The target is an archaeal archease domain-containing protein, with this sequence: MAQPYRFLEHRADILFEAEGKDFKEALSNSALAMFSVIGKAEGKEKVKEKVKIKEKGENKEQLVVYFLSKLLSEMDTREIVFSSVKIEKLDEGKMEIEATALGENVRPKFSVKAVTFHELQVKEDKKGCTIRVLLDV

The starting antibody Fv, with heavy (HC) and light (LC) chains each numbered sequentially: VH: EVQLVQSGAEVKKPGESLKISCKGSGYTFEFYLIGWVRQMPGKGLEWMGIIDPPIGITRYSPSFQGQVTISADKSITTAYLQWSSLKASDTAMYYCARYNFELGKYTVHWGQGTLVTVSS VL: DIVMTQTPLSSPVTLGQPASISCRSSQSLRYSNGINFLYWLQQRPGQPPRLLIYEASNRHSGVPDRFSGSGAGTDFTLKISRVEAEDVGVYYCMQTKEVPITFGGGTKVEIK

Computed backbone of the complex, before any changes:
Amino acid sequence: MAQPYRFLEHRADILFEAEGKDFKEALSNSALAMFSVIGKAEGKEKVKEKVKIKEKGENKEQLVVYFLSKLLSEMDTREIVFSSVKIEKLDEGKMEIEATALGENVRPKFSVKAVTFHELQVKEDKKGCTIRVLLDV
Amino acid sequence: EVQLVQSGAEVKKPGESLKISCKGSGYTFEFYLIGWVRQMPGKGLEWMGIIDPPIGITRYSPSFQGQVTISADKSITTAYLQWSSLKASDTAMYYCARYNFELGKYTVHWGQGTLVTVSS
Amino acid sequence: DIVMTQTPLSSPVTLGQPASISCRSSQSLRYSNGINFLYWLQQRPGQPPRLLIYEASNRHSGVPDRFSGSGAGTDFTLKISRVEAEDVGVYYCMQTKEVPITFGGGTKVEIK
Repeated sequence: MAQPYRFLEHRADILFEAEGKDFKEALSNSALAMFSVIGKAEGKEKVKEKVKIKEKGENKEQLVVYFLSKLLSEMDTREIVFSSVKIEKLDEGKMEIEATALGENVRPKFSVKAVTFHELQVKEDKKGCTIRVLLDV
Repeated sequence: EVQLVQSGAEVKKPGESLKISCKGSGYTFEFYLIGWVRQMPGKGLEWMGIIDPPIGITRYSPSFQGQVTISADKSITTAYLQWSSLKASDTAMYYCARYNFELGKYTVHWGQGTLVTVSS
Repeated sequence: DIVMTQTPLSSPVTLGQPASISCRSSQSLRYSNGINFLYWLQQRPGQPPRLLIYEASNRHSGVPDRFSGSGAGTDFTLKISRVEAEDVGVYYCMQTKEVPITFGGGTKVEIK
């Protein structure tokens, strides 16, 4: 099965595009792409930690970076590798998001330093939404 | 059954290029990391570096940074170790290893080795 | 980098007698989840390395129960309760707590 994101060639950092039928789905898939860089948490029948997050931005581009950055920060401070995220609320009028991420206390395979605005794109058209993100590694 | 099958022994001269391979089977290639380990004649094991095949991220041991290139081709489930210009001191056995950094079972599997001989 | 120090360098052993190999790391190999990222490998003459023990004390599938691993943090031990002829070879400890992955210098087990 094709994944809802793909990694693009980049000289030093990690560039990906995530797709969805709308912004909410593309943003969820952007998070999954970032999680797949950091680790792969299998063993879904084991104890998983739930982390709730809230974020707000001034536009869709800012919301993408702040949401992904909040997830990254929570993984780093809690020493958790997330494997899934569910967006509980997304208010596109206010640019506010609430989500729940699930993860485990396991060693990550790689570190991500930051989610960047560099090469950031949010494109919406008749067929859906594509989000492009550059991760500083 | 997890298998890592490496390309055959190589006899080369200094200055020549070389690309050796490690083909994985019996598992989902893109879910695991592949590393390379050097063993010089009569010596211990030296970790050279590691790659995450679908993403292409590599990390090298400081001793090997800039000396070799690690790459992968997911479509044929194969990782590679490459030199642009071999030296006599590159004579060694080279192993690939599959590392599991996923939860619950942090194991490693080894290839059979590729002997590289570099002499004038 | 995490330095791995193995002792002894050589362990000649009479068949049926125990062998004990020590590995010390320059930094703790214990992650916050309690797992020690310490491995023991066996390399028989002319063969590739083989995984014996992972997570300091877990025997890998197919490894005889005469092999046991113990220790935590910075000090680890591999024991062979009764050495058999097939146990001849070089034993390495390895850590994956941090990149670069590093190995001990090896311990040669041989029959005297």

All structures here are computed, and every statement about binding rests on a prediction, not a measurement.

## HC Ile55Met

Can methionine stand in for HC Ile55, which rests against target Phe7? Predicted affinity falls, and the starting design remains the reference. No reliable pose emerges, but a flexible chain may fit less snugly than branched isoleucine.

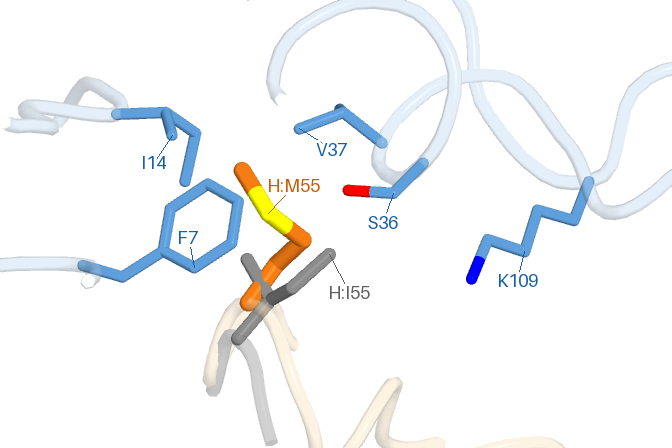
HC Ile55Met overlaid on the reference pose near target Phe7 and Ile14, with the old side chain gray, the new one orange and target residues blue. Dashes in these pictures mark polar contacts in a single prediction; the text follows the consensus of the predictions, so the two can differ.

## HC Glu30Pro/Ile55Val and LC Asn33Asp

HC Glu30 makes a backbone hydrogen bond to target Lys40, HC Ile55 meets Phe7, and LC Asn33 grazes Asn105. What if all three change? The modelled interaction gets much weaker. The pose is uncertain, and no single replacement can be blamed.

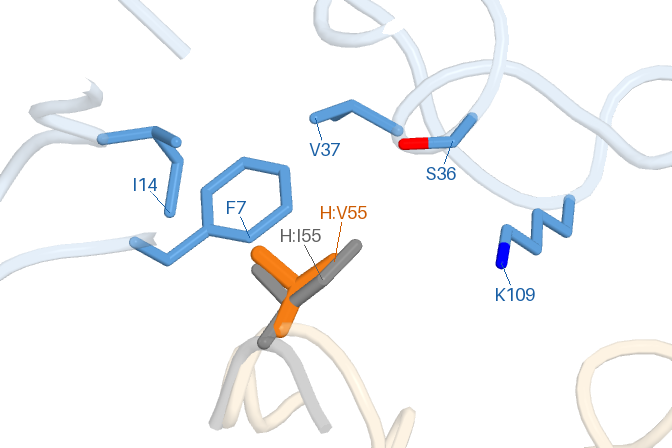
HC Ile55Val overlaid on the reference pose near target Phe7 and Ile14.

## HC Arg59Gly

Does HC Arg59, lying against target Phe110, need its side chain? With glycine, predicted affinity falls sharply and no dependable pose remains. Glycine probably uncovers the target's ring and may loosen the binder's backbone.

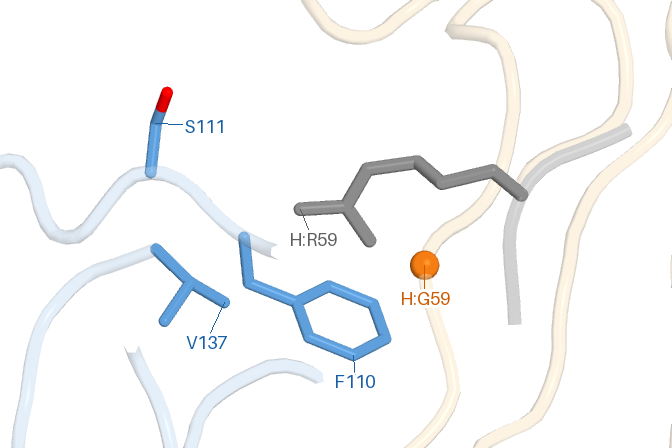
HC Arg59Gly beside target Phe110, Ser111 and Val137.

## HC Leu33Met/Asp52Leu/Leu103Arg

HC Leu33 brushes target Lys109 and Phe110, HC Asp52 forms a salt bridge with Lys109 and touches Phe110, and HC Leu103 meets Glu42. How does replacing them together fare? The variant underperforms badly in silico, without a settled pose. Losing the salt bridge is one plausible cause.

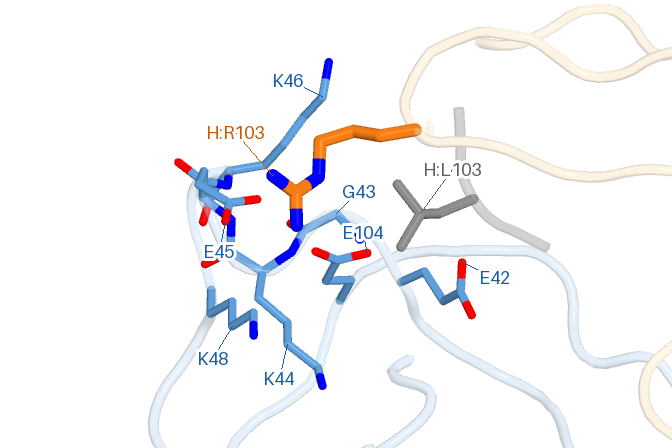
HC Leu103Arg overlaid on the reference pose near target Glu42 and Lys46.

## HC Tyr106Ala

What happens when HC Tyr106, which has no stable target contact, shrinks to alanine? Predicted affinity is essentially unchanged, so the reference stays. Alanine finds no partner either, and although contacts shift elsewhere, the ring seems dispensable.

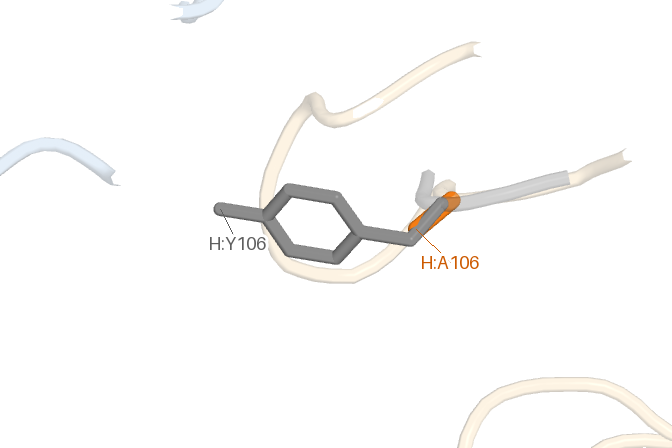
HC Tyr106Ala, with the old binder overlaid on the new pose and no target residue close enough to draw.

## HC Phe31Asp and LC Tyr31Asp/Thr96Ala

HC Phe31 skims target Lys40 and Glu42. LC Tyr31 lies along target Val106 to Pro108, hydrogen bonding to Val106's backbone, while LC Thr96 makes a backbone hydrogen bond with Arg107. Can all three be exchanged? The modelled interaction becomes far weaker. With no trustworthy pose, this variant alone cannot tell us why.

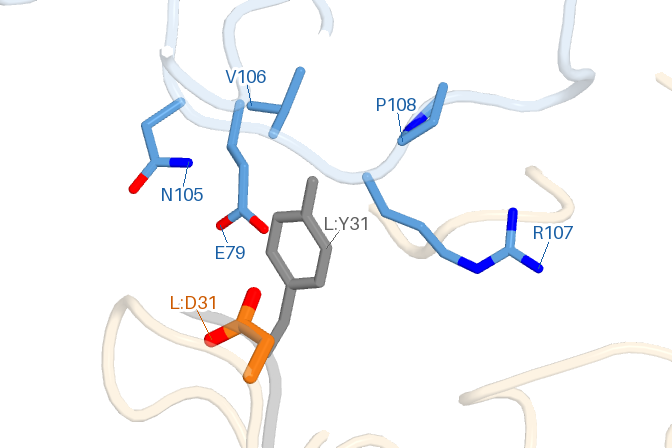
LC Tyr31Asp overlaid on the reference pose near target Val106, Arg107 and Pro108.

## HC Phe31Asp

What about replacing only HC Phe31, with its glancing contacts to target Lys40 and Glu42? Predicted affinity rises, and this variant becomes the reference. Aspartate only grazes Lys40, but target Arg107 gains packing from HC Tyr106 and another hydrogen bond from LC Thr96. An acid may suit this lysine-bearing edge better than a hydrophobic ring.

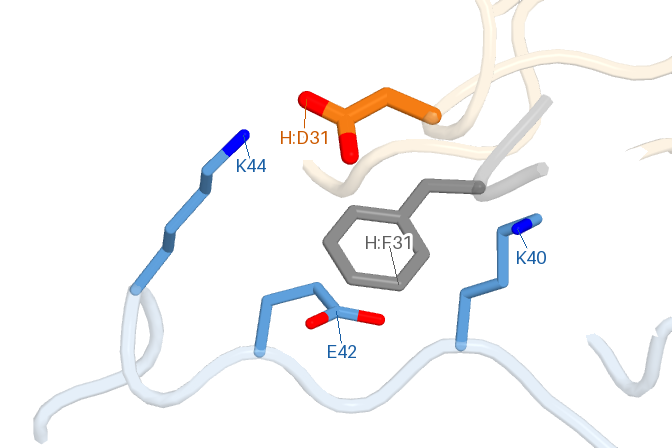
HC Phe31Asp beside target Lys40, Glu42 and Lys44.

## LC Tyr31Asp

LC Tyr31 now covers target Glu79 and Asn105 to Pro108, hydrogen bonding to the backbones of Glu79 and Val106. Does aspartate suit this position? The variant heavily underperforms in silico and cannot be placed reliably. A short acid probably cannot replace the ring's broad surface, and Glu79 may repel it.

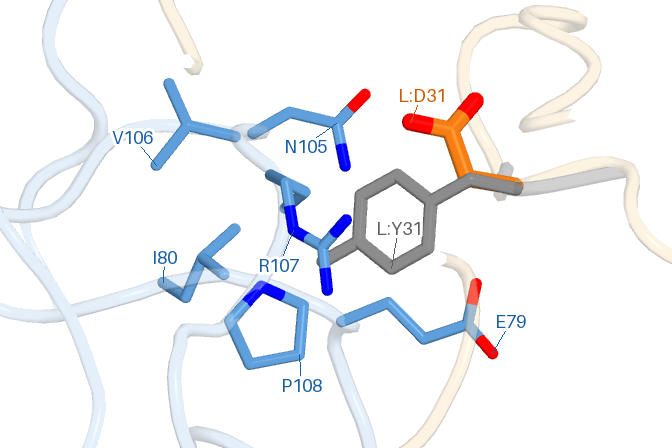
LC Tyr31Asp overlaid on the reference pose near target Glu79, Val106 and Pro108.

## HC Phe101Val

Is valine enough where HC Phe101 presses against target Arg107 and Lys109? The modelled interaction gets weaker. Valine reaches only Lys109, and HC Tyr106 also loses touch with Arg107. The larger ring apparently spans both long, basic side chains.

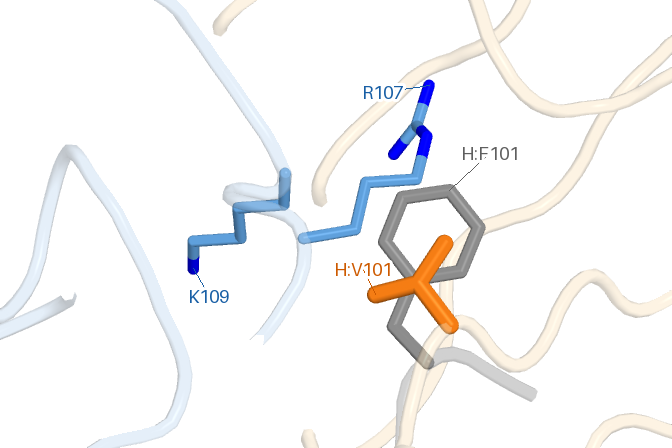
HC Phe101Val beside target Arg107 and Lys109.

## HC Tyr106Asp

HC Tyr106 now leans on target Arg107, so what does aspartate do here? Predicted affinity rises sharply, giving a new reference. Aspartate keeps the packing and adds a salt bridge to Arg107, the likely source of the gain, since alanine offered no charge and made no difference earlier. Elsewhere, HC Asp31 gains a backbone hydrogen bond to target Lys40.

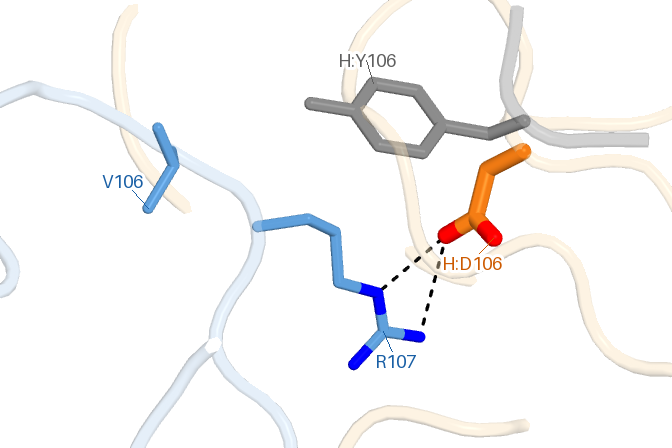
HC Tyr106Asp beside target Val106 and Arg107.

## LC Thr96Ala

LC Thr96 holds target Arg107 through both backbone and side-chain hydrogen bonds. Will alanine serve? The modelled interaction gets much weaker. Only the backbone bond survives, suggesting that threonine's hydroxyl helps position the arginine.

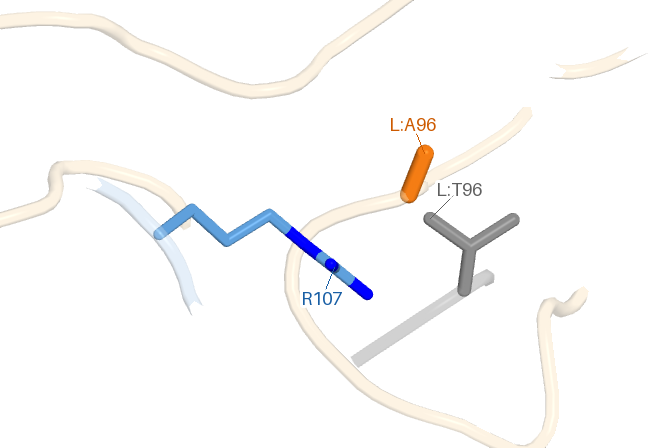
LC Thr96Ala beside target Arg107.

## HC Ile55Gln/Ile57Met and LC Phe37Leu

HC Ile55 touches target Phe7 and Ser36, HC Ile57 touches Phe7 and Ile14, and LC Phe37 meets Arg107. How do different shapes fare here? Predicted affinity falls steeply. Phe7 and Arg107 keep these partners, but glutamine loses Ser36 and methionine trades Ile14 for Val37. Poorer packing is plausible, though the replacements' effects cannot be separated.

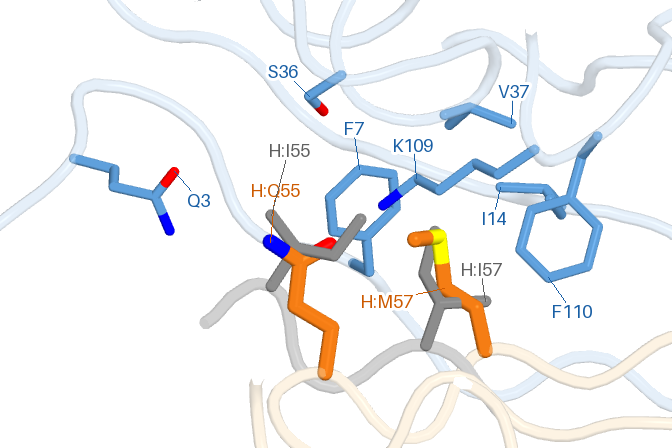
HC Ile55Gln/Ile57Met near target Phe7, Ile14, Ser36 and Val37.

## LC Thr96Glu

What if LC Thr96, hydrogen bonded to target Arg107, becomes an acid? This variant underperforms in silico by a wide margin. Glutamate keeps the backbone bond and forms a salt bridge with Arg107, yet HC Ile55 loses target Ser36 and HC Leu103 loses Asn105 and Val106. The longer side chain may disturb a site sized for threonine.

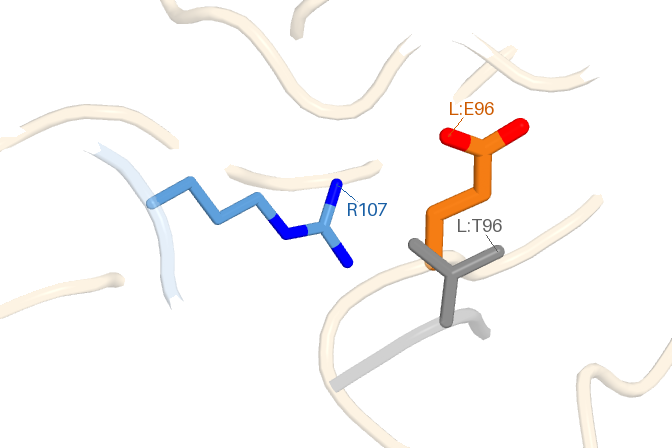
LC Thr96Glu beside target Arg107.

## HC Tyr32Lys/Glu102Arg and LC Phe37Tyr

HC Tyr32 brushes target Lys40, HC Glu102 grazes Arg107, and LC Phe37 rests on that same arginine. What comes of adding positive charges and a hydroxyl? The modelled interaction weakens. Tyrosine still meets Arg107, but neither new basic residue finds a lasting contact. Repulsion from this basic surface may contribute.

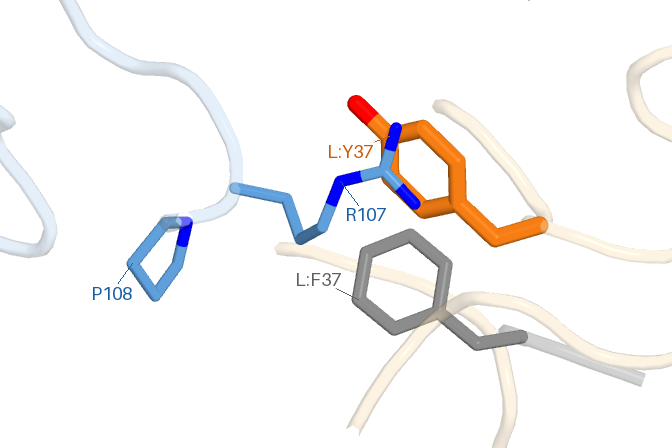
LC Phe37Tyr beside target Arg107 and Pro108.

## HC Glu30Thr/Ile57Val and LC Ile101Tyr

HC Ile57 sits against target Phe7 and Ile14, while HC Glu30 and LC Ile101 currently lack steady contacts. Does changing the trio matter? The variant outperforms the reference in silico and takes its place. Valine keeps both partners and adds target Phe110, threonine grazes Lys40, and tyrosine skims Lys109 and Phe110. A closer fit around Phe110 may help, but the credit belongs to the set.

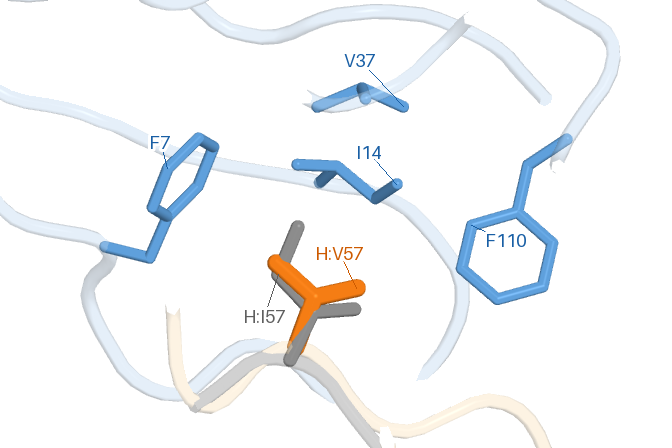
HC Ile57Val among target Phe7, Ile14, Val37 and Phe110.

## HC Ile50Tyr/Leu103Ala and LC Phe37Trp

HC Ile50 contacts target Phe110, HC Leu103 lines Asn105 to Arg107, and LC Phe37 covers Arg107 and Pro108. Can their bulk be redistributed? Predicted affinity falls a long way. Tyrosine hydrogen bonds to the backbone of target Lys109, but the pose shifts, alanine loses leucine's contacts and tryptophan misses Pro108. Both crowding and lost packing could be responsible.

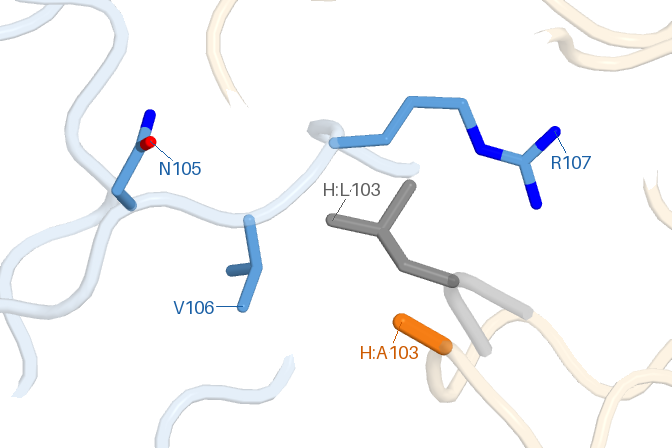
HC Leu103Ala beside target Asn105, Val106 and Arg107.

## HC Arg59His

Can histidine take over from HC Arg59, now against target Phe110 and Val137? The modelled interaction gets weaker. Histidine retains both partners, so its own contacts do not explain the result. Elsewhere, packing is lost between HC Val57 and target Phe110, and between HC Asp106 and target Arg107.

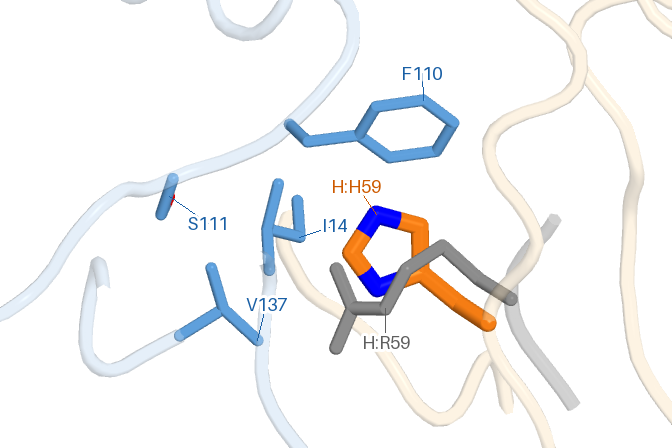
HC Arg59His beside target Phe110 and Val137.

## What the predictions favor

The best design carries HC Glu30Thr/Phe31Asp/Ile57Val/Tyr106Asp and LC Ile101Tyr, and far outperforms the start in silico: VH: EVQLVQSGAEVKKPGESLKISCKGSGYTFTDYLIGWVRQMPGKGLEWMGIIDPPIGVTRYSPSFQGQVTISADKSITTAYLQWSSLKASDTAMYYCARYNFELGKDTVHWGQGTLVTVSS VL: DIVMTQTPLSSPVTLGQPASISCRSSQSLRYSNGINFLYWLQQRPGQPPRLLIYEASNRHSGVPDRFSGSGAGTDFTLKISRVEAEDVGVYYCMQTKEVPYTFGGGTKVEIK

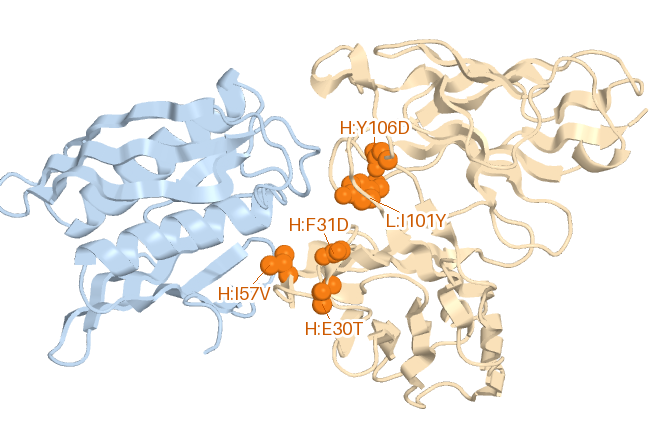
The whole final complex, with the target pale blue, the binder pale orange and side chains that differ from the start as orange spheres.

The predictions favor a binder that surrounds the target's loop from Asn105 to Phe110. Target Arg107 is best served by aspartate at HC 106, a small hydroxyl-bearing threonine at LC 96 and an aromatic ring at HC 101. LC Tyr31 supplies another ring and hydrogen bonds to the target's backbone, while HC Asp52 pairs with target Lys109. Near target Lys40, aspartate is preferred to phenylalanine at HC 31.

On the hydrophobic patch of target Phe7, Ile14 and Phe110, the models favor branched HC Ile55 and Val57 alongside the long HC Arg59. Support for HC Asp52, Val57 and Leu103 and for LC Phe37 is less direct, since these positions change only in combinations.

Avoid trimming HC Arg59, HC Phe101 or LC Thr96, and be wary of adding positive charge. Acids need the right location too: at LC 31 or LC 96 they sharply lower predicted affinity, even when a salt bridge forms.